Tuning an antibody against a cupin domain-containing protein

The site on this cupin domain-containing protein poses a problem of mixed chemistry. Its loops and short helical turns place aromatic rings, prolines and valines beside charged side chains and exposed backbone. A binder must cover the greasy patches while finding partners for any polar groups it takes away from water.

The target sequence is: MPETAKTLLVDYYLTNRDTASARVFRVYKPTPPHYHATCDEYLYVFSGRGTFWMNSPESQFEFGPGRLLFFERGTVHAIPEILESPLIFLSIDTPRRHPKDIIFVNPGDGTPESFIQAHN

The starting antibody Fv is: VH: QVQLQESGPGLVKPSETLSLTCTVSGGSMDGYHWSWIRQPPGKGLEWIGYILPFGYAVYNPSLKSRVTISVDTAKNQFSLNLNSVTAADTAVYYCARQPPGYDDDGNNRRDFDVWGQGTPVTVSS VL: DIVMTQSPLSLPVTPGEPASMSCRSSQSLVGKDGDNLLDWYLQKPGQSPQLLIYLASNRASGVSDRFSGSGSGTNFTLKISRVEAEDVGVYYCMQSYKTPITFGPGTKVDIK

Here is the predicted structure of the unmutated complex.
Amino acid sequence: MPETAKTLLVDYYLTNRDTASARVFRVYKPTPPHYHATCDEYLYVFSGRGTFWMNSPESQFEFGPGRLLFFERGTVHAIPEILESPLIFLSIDTPRRHPKDIIFVNPGDGTPESFIQAHN
Amino acid sequence: QVQLQESGPGLVKPSETLSLTCTVSGGSMDGYHWSWIRQPPGKGLEWIGYILPFGYAVYNPSLKSRVTISVDTAKNQFSLNLNSVTAADTAVYYCARQPPGYDDDGNNRRDFDVWGQGTPVTVSS
Amino acid sequence: DIVMTQSPLSLPVTPGEPASMSCRSSQSLVGKDGDNLLDWYLQKPGQSPQLLIYLASNRASGVSDRFSGSGSGTNFTLKISRVEAEDVGVYYCMQSYKTPITFGPGTKVDIK
């Protein structure tokens, strides 16, 4: 995992099959509201701390290592704050996560290319 | 091929709730943003808000305290409730669809590519 | 909120001649990929708005090549190379860069 990045995330695929992908990724900057159209995600917090919400910004909560998060495709979510770095997740995506499958609520917030640098 | 049709009462009394439904035919709601837009008589267009098929809604801050948009994908419908209406809410109300984001050509589109016919609503005693 | 303005508000035209109208935004509409999140609509008398131009310069499906859009950042132009009678109506620009989505006040195009 590089120490710095131009994108919000950098990920590395550990496995990448039609039925599922496993990724390790680091979050370098807060993520704005977004969703994925084609995969569900299980996120395990390997290191770091931050805040997270899904569906409603009013329901945000703090997370730390050992926490498992899950959301279905189409679930709007965000990481408004990074509280401790490095913030690193293990992700299991079902079906596999395509790197361009990022849809921002506000199109001005980013693109797939500004969101993640993917290493397949 | 996708068509949108607004329905609901054309006359609403002041202080009551305006309720409209948009029925989507000829395609799935999945992956699109579904908007309500209004146009007062002789005036321009005002975006009210949109809803995603999974129920996440974004509202114009000018209306946020009074508006609720909801979706029922089993019926291929989405709805508008606007509370505590006044004469200023008299307008033609349109439902409209926005593309899902990046298309096959790499364009990140959020234009309104399909509109309903519009339904006039008058707020009067 | 991003404020959209249009000029002129009223544009009398002669069939067969070119026409031009402008749209300005109170802040840049350039997304991170370089695209301008600015669209143009025509509302013909008694009809719903219809999409003409998306992302500043792309014609929507079925739109005549007489229509062209240009501009970047905060200044945008819609041109009609040869005006026809069916071009009468109100032309609106719209930004989708961020919510709330906002429209310009419209340019009303009428035959002289």

Binder residues are labelled HC (heavy chain) or LC (light chain), and all others belong to the target. Numbering is sequential along each chain and follows no antibody scheme. Every structure and effect described here comes from computer prediction, not from measurement.

1. LC T99L changes a CDR-L3 threonine whose backbone hydrogen-bonds to target Asn106. The modelled interaction gets weaker, and the starting design stays. The mutant cannot be placed on the target with confidence, so its contacts are unknown. Leucine may be too bulky for a spot where the main chain comes so close to the target.

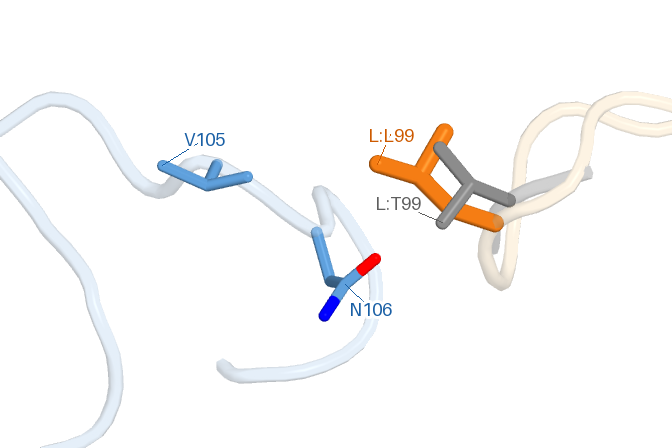
LC T99L beside target Val105 and Asn106, with the old side chain in gray, the new one in orange and target residues in blue. Each close-up shows one of several predicted models, with close polar atoms joined by dashes; a bond that most other predictions lack is treated as absent in the text.

2. LC S96D replaces a CDR-L3 serine that only grazes target Pro107. The substitution is expected to help, and this mutant becomes the best design so far. The aspartate also just brushes Pro107, so the contacts do not explain the gain; an effect on the loop's shape is one possibility.

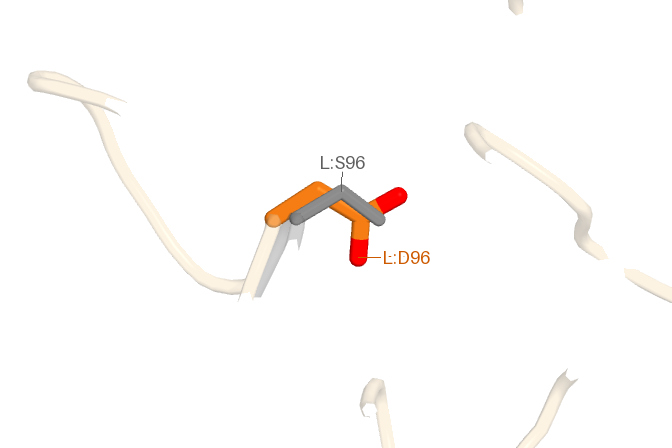
LC S96D, with no target residue near enough to be drawn.

3. HC L52V shortens a CDR-H2 leucine that rests against target Tyr35. The modelled interaction weakens, and leucine is kept. Valine still meets Tyr35, but with one carbon fewer it may fill the space beside the ring less well.

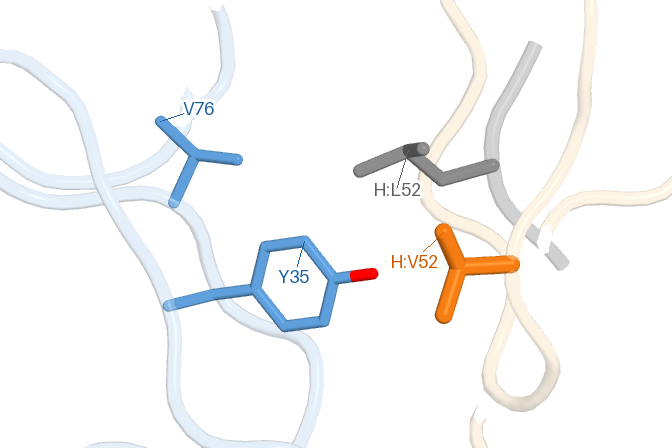
HC L52V with target Tyr35 and Val76.

4. HC N108Y puts an aromatic ring in CDR-H3, where asparagine lightly touches target Pro107 and Gly110. The modelled interaction is essentially unchanged, and the substitution is not adopted. The new tyrosine lies against target Pro112, while HC Tyr102 gains a hydrogen bond to Glu113 and loses its packing on Thr111. These gains and losses may simply cancel.

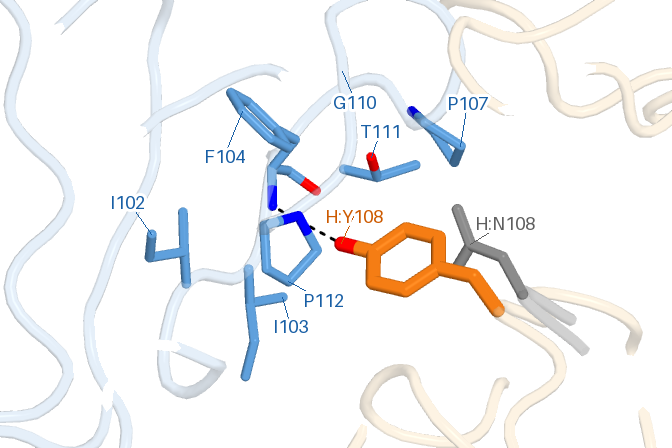
HC N108Y with the target stretch that includes Phe104, Pro107, Gly110, Thr111 and Pro112.

5. LC T99A trims the CDR-L3 threonine, which in the best design so far hydrogen-bonds to target Asn106 through its side chain as well as its backbone. The modelled interaction gets stronger, and alanine is carried forward. The backbone bond survives, and HC Tyr56 gains contact with target Val105. The hydroxyl thus appears dispensable. Together with the leucine result, this suggests that a small side chain lets the backbone settle against the target.

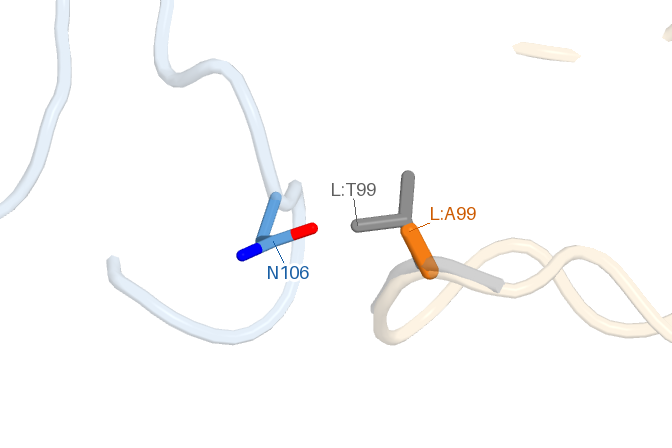
LC T99A next to target Asn106.

6. HC V58I enlarges a CDR-H2 valine at the fringe of target Val105, and LC L37A cuts back a CDR-L1 leucine that sits against target Pro107. The pair is expected to hurt badly and is dropped. Isoleucine does pack against Val105, but alanine has no stable target contact, and LC Lys32 loses its contact with Ser114. Uncovering the nonpolar proline ring is a plausible cause, although this mutant cannot separate the two substitutions.

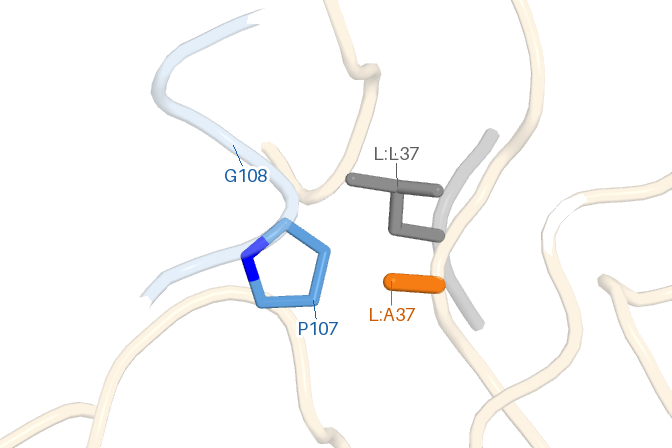
LC L37A with target Pro107 and Gly108.

7. HC Y56I is combined with HC R110E. The CDR-H2 tyrosine covers target Trp53, Asn55, Val76 and Val105, while the CDR-H3 arginine hydrogen-bonds to the backbone of Phe104 and Val105 and leans on Pro107. The modelled interaction gets much weaker, and neither substitution is kept. No reliable binding arrangement emerges. Either change could be responsible: isoleucine lacks the broad ring, and glutamate brings negative charge to backbone carbonyls that it cannot donate a hydrogen bond to.

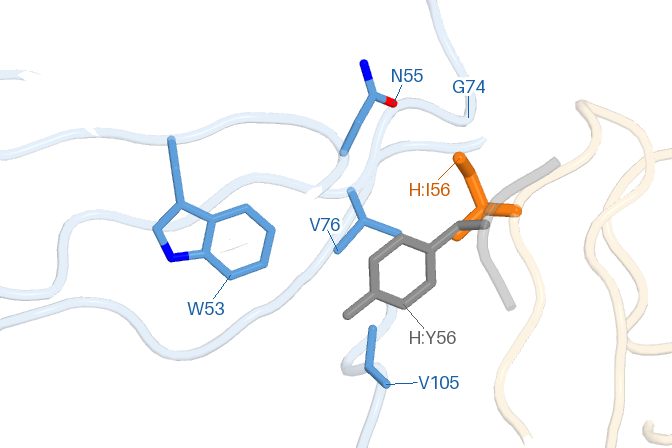
HC Y56I among target Trp53, Asn55, Gly74, Val76 and Val105.

8. HC L52I reshapes the leucine on target Tyr35, and HC R110N shortens the arginine that bonds to the Phe104 and Val105 backbone and touches Pro107. The predicted effect is about neutral, so the best design so far stands. Isoleucine keeps the Tyr35 contact, perhaps because it matches leucine in size. Asparagine stays against Pro107 but loses the backbone bonds, and HC Tyr56 loses Val105. The arginine's bonds therefore seem not to be essential, unless the isoleucine compensates.

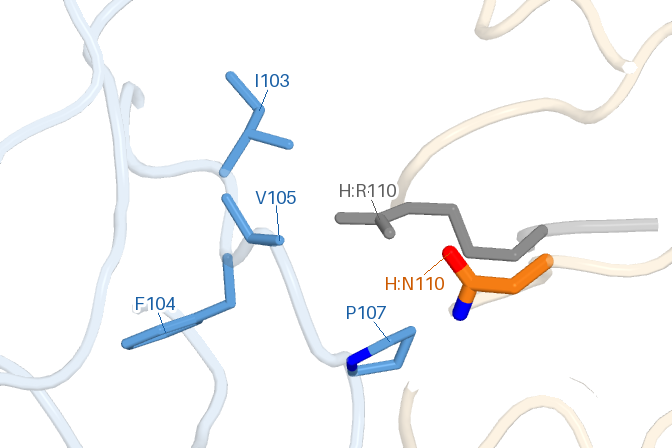
HC R110N with target Ile103, Phe104, Val105 and Pro107.

9. HC Y56W enlarges the ring lying across target Trp53, Asn55, Val76 and Val105, while LC D96N neutralizes the aspartate that now packs against target Pro107. Together they are expected to hurt, and both are discarded. Tryptophan retains only Asn55 and Val76, and asparagine merely skims Pro107. Elsewhere, HC Tyr102 gains packing on Glu113 and LC Lys32 loses Ser114. The larger ring may fit this patch poorly, but the lost charge could also matter.

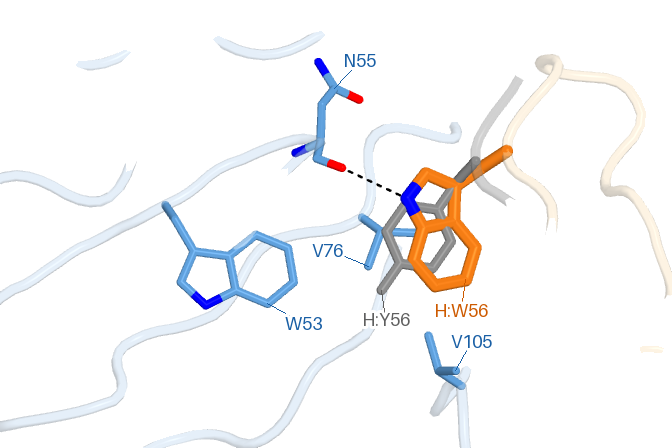
HC Y56W with target Trp53, Asn55, Val76 and Val105.

10. HC F54L changes a CDR-H2 phenylalanine lying on target Arg73 and Gly74, and HC N107Y changes a CDR-H3 asparagine with no lasting target contact. The modelled interaction strengthens, making this mutant the best design so far. Leucine packs against Glu72 and Gly74, while the tyrosine still has no steady partner on the target. A smaller side chain may suit this target loop, or the tyrosine may act indirectly through CDR-H3; neither is tested alone.

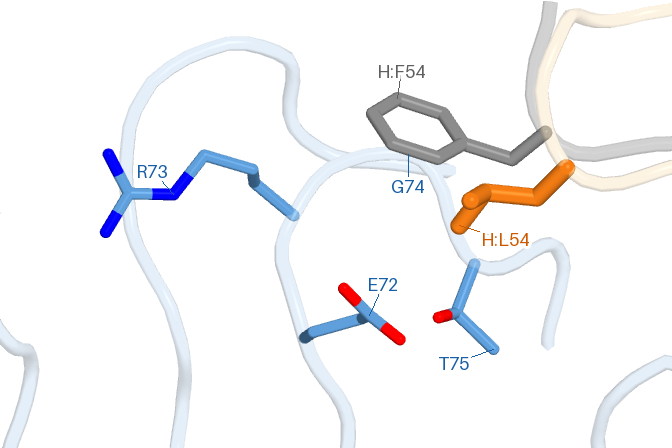
HC F54L against target Glu72, Arg73, Gly74 and Thr75.

11. HC Y50R replaces a CDR-H2 tyrosine that hydrogen-bonds to the backbone of target Val105, and HC P100D replaces a CDR-H3 proline in faint contact with target Ile103. The combination is expected to help, and both are carried forward. Arginine keeps the Val105 backbone bond, while aspartate hydrogen-bonds to Tyr35 and packs against Ile103. HC Leu52 now reaches Val105 and HC Pro53 meets Tyr35 and Gly74, though HC Arg110 gives up its bond to Val105. A new partner for the Tyr35 hydroxyl and a closer fit of CDR-H2 are likely contributors, but the credit cannot be divided.

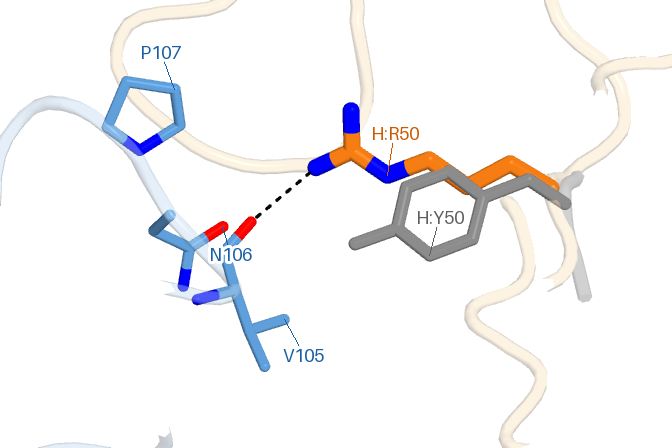
HC Y50R with target Val105, Asn106 and Pro107.

12. LC L37D swaps the leucine on target Pro107 for a charged residue. The modelled interaction becomes far weaker, so leucine stays. Aspartate makes only glancing contact with Pro107 and Gly108. HC Asp100 gains packing on Tyr35 and HC Arg110 regains its Val105 bond, but the new contacts of HC Leu52 and HC Pro53 disappear. A carboxylate is costly to strip of water and probably makes a poor cover for proline, which also fits the loss in the mutant carrying LC L37A.

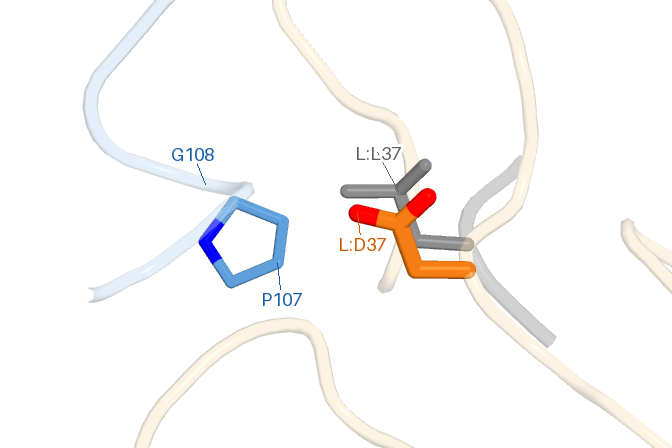
LC L37D with target Pro107 and Gly108.

13. HC D100V removes the carboxylate that hydrogen-bonds to target Tyr35, on a residue that also touches Ile103. This is expected to hurt, and aspartate is retained. Valine keeps the Ile103 contact but cannot make the hydrogen bond. HC Leu52 also loses Val105, and HC Pro53 loses Tyr35 and Gly74. Because this substitution is made alone, it supports a role for the aspartate itself, possibly in holding Tyr35 where CDR-H2 can pack against it.

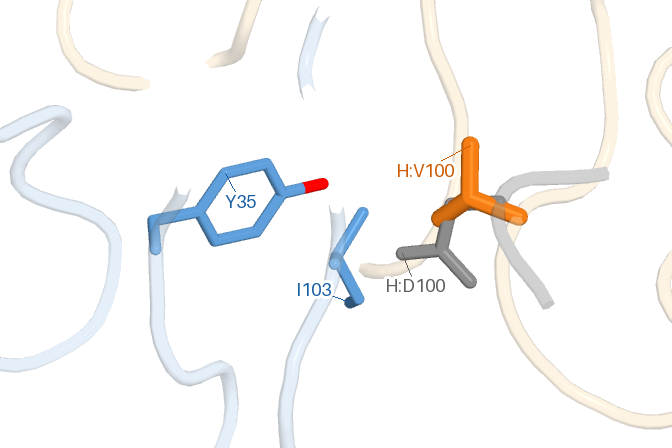
HC D100V with target Tyr35 and Ile103.

14. LC L37I exchanges the leucine on target Pro107 for its isomer. The modelled interaction holds about level, and leucine remains. Isoleucine packs against Pro107 too, suggesting that nonpolar bulk matters more here than the exact branching.

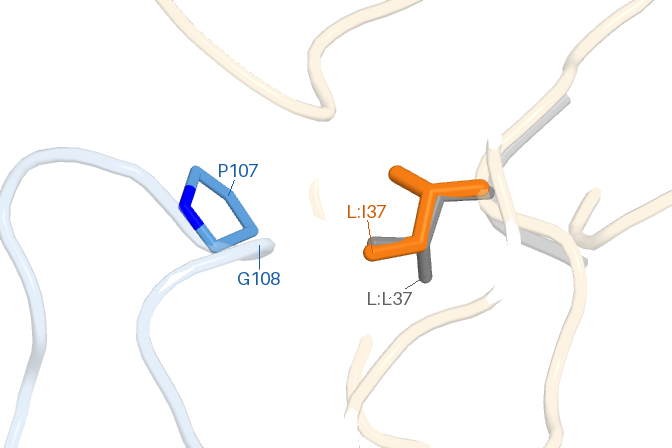
LC L37I with target Pro107 and Gly108.

The best design overall is mutant 11, whose modelled interaction is far stronger than the starting design's and whose interface is predicted with confidence. It carries HC Y50R, F54L, P100D and N107Y, along with LC S96D and T99A.

Its sequence is: VH: QVQLQESGPGLVKPSETLSLTCTVSGGSMDGYHWSWIRQPPGKGLEWIGRILPLGYAVYNPSLKSRVTISVDTAKNQFSLNLNSVTAADTAVYYCARQPDGYDDDGYNRRDFDVWGQGTPVTVSS VL: DIVMTQSPLSLPVTPGEPASMSCRSSQSLVGKDGDNLLDWYLQKPGQSPQLLIYLASNRASGVSDRFSGSGSGTNFTLKISRVEAEDVGVYYCMQDYKAPITFGPGTKVDIK

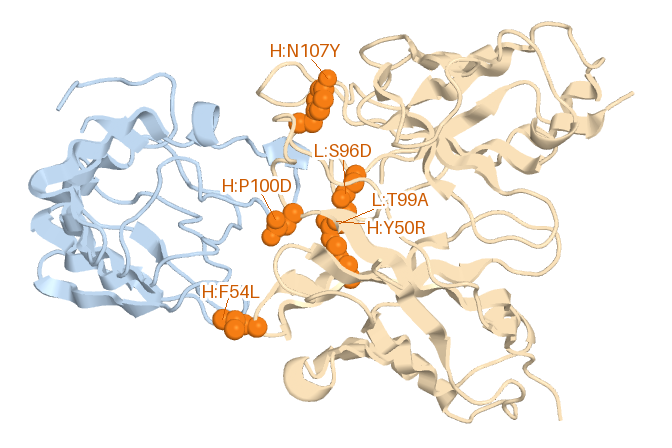
The final complex, with the target in pale blue, the binder in pale orange and the side chains that differ from the start as orange spheres.

The predictions favor a binder that grips the target's Ile103 to Gly108 stretch together with Tyr35. Along that stretch, they favor leucine or isoleucine at LC 37 to cover Pro107, aspartate at LC 96, and a small residue at LC 99, whose backbone bonds to Asn106. The backbone of LC Tyr97 bonds to Gly108, and HC Arg50 and HC Arg110 bond to the target's main chain, although asparagine at HC 110 is tolerated alongside HC L52I.

Around target Tyr35, the predictions favor polar partners, HC His33 and HC Asp100, with a leucine-sized side chain nearby at HC 52. Tyrosine at HC 56 spans the Trp53 and Val76 patch, and leucine at HC 54 lies along the Glu72 loop, though both positions were varied only in paired substitutions.

The changes to avoid, by these predictions, are aspartate at LC 37, leucine at LC 99 and valine at HC 52 or HC 100. Alanine at LC 37, isoleucine or tryptophan at HC 56, asparagine at LC 96 and glutamate at HC 110 also deserve caution, though each appears only alongside another change.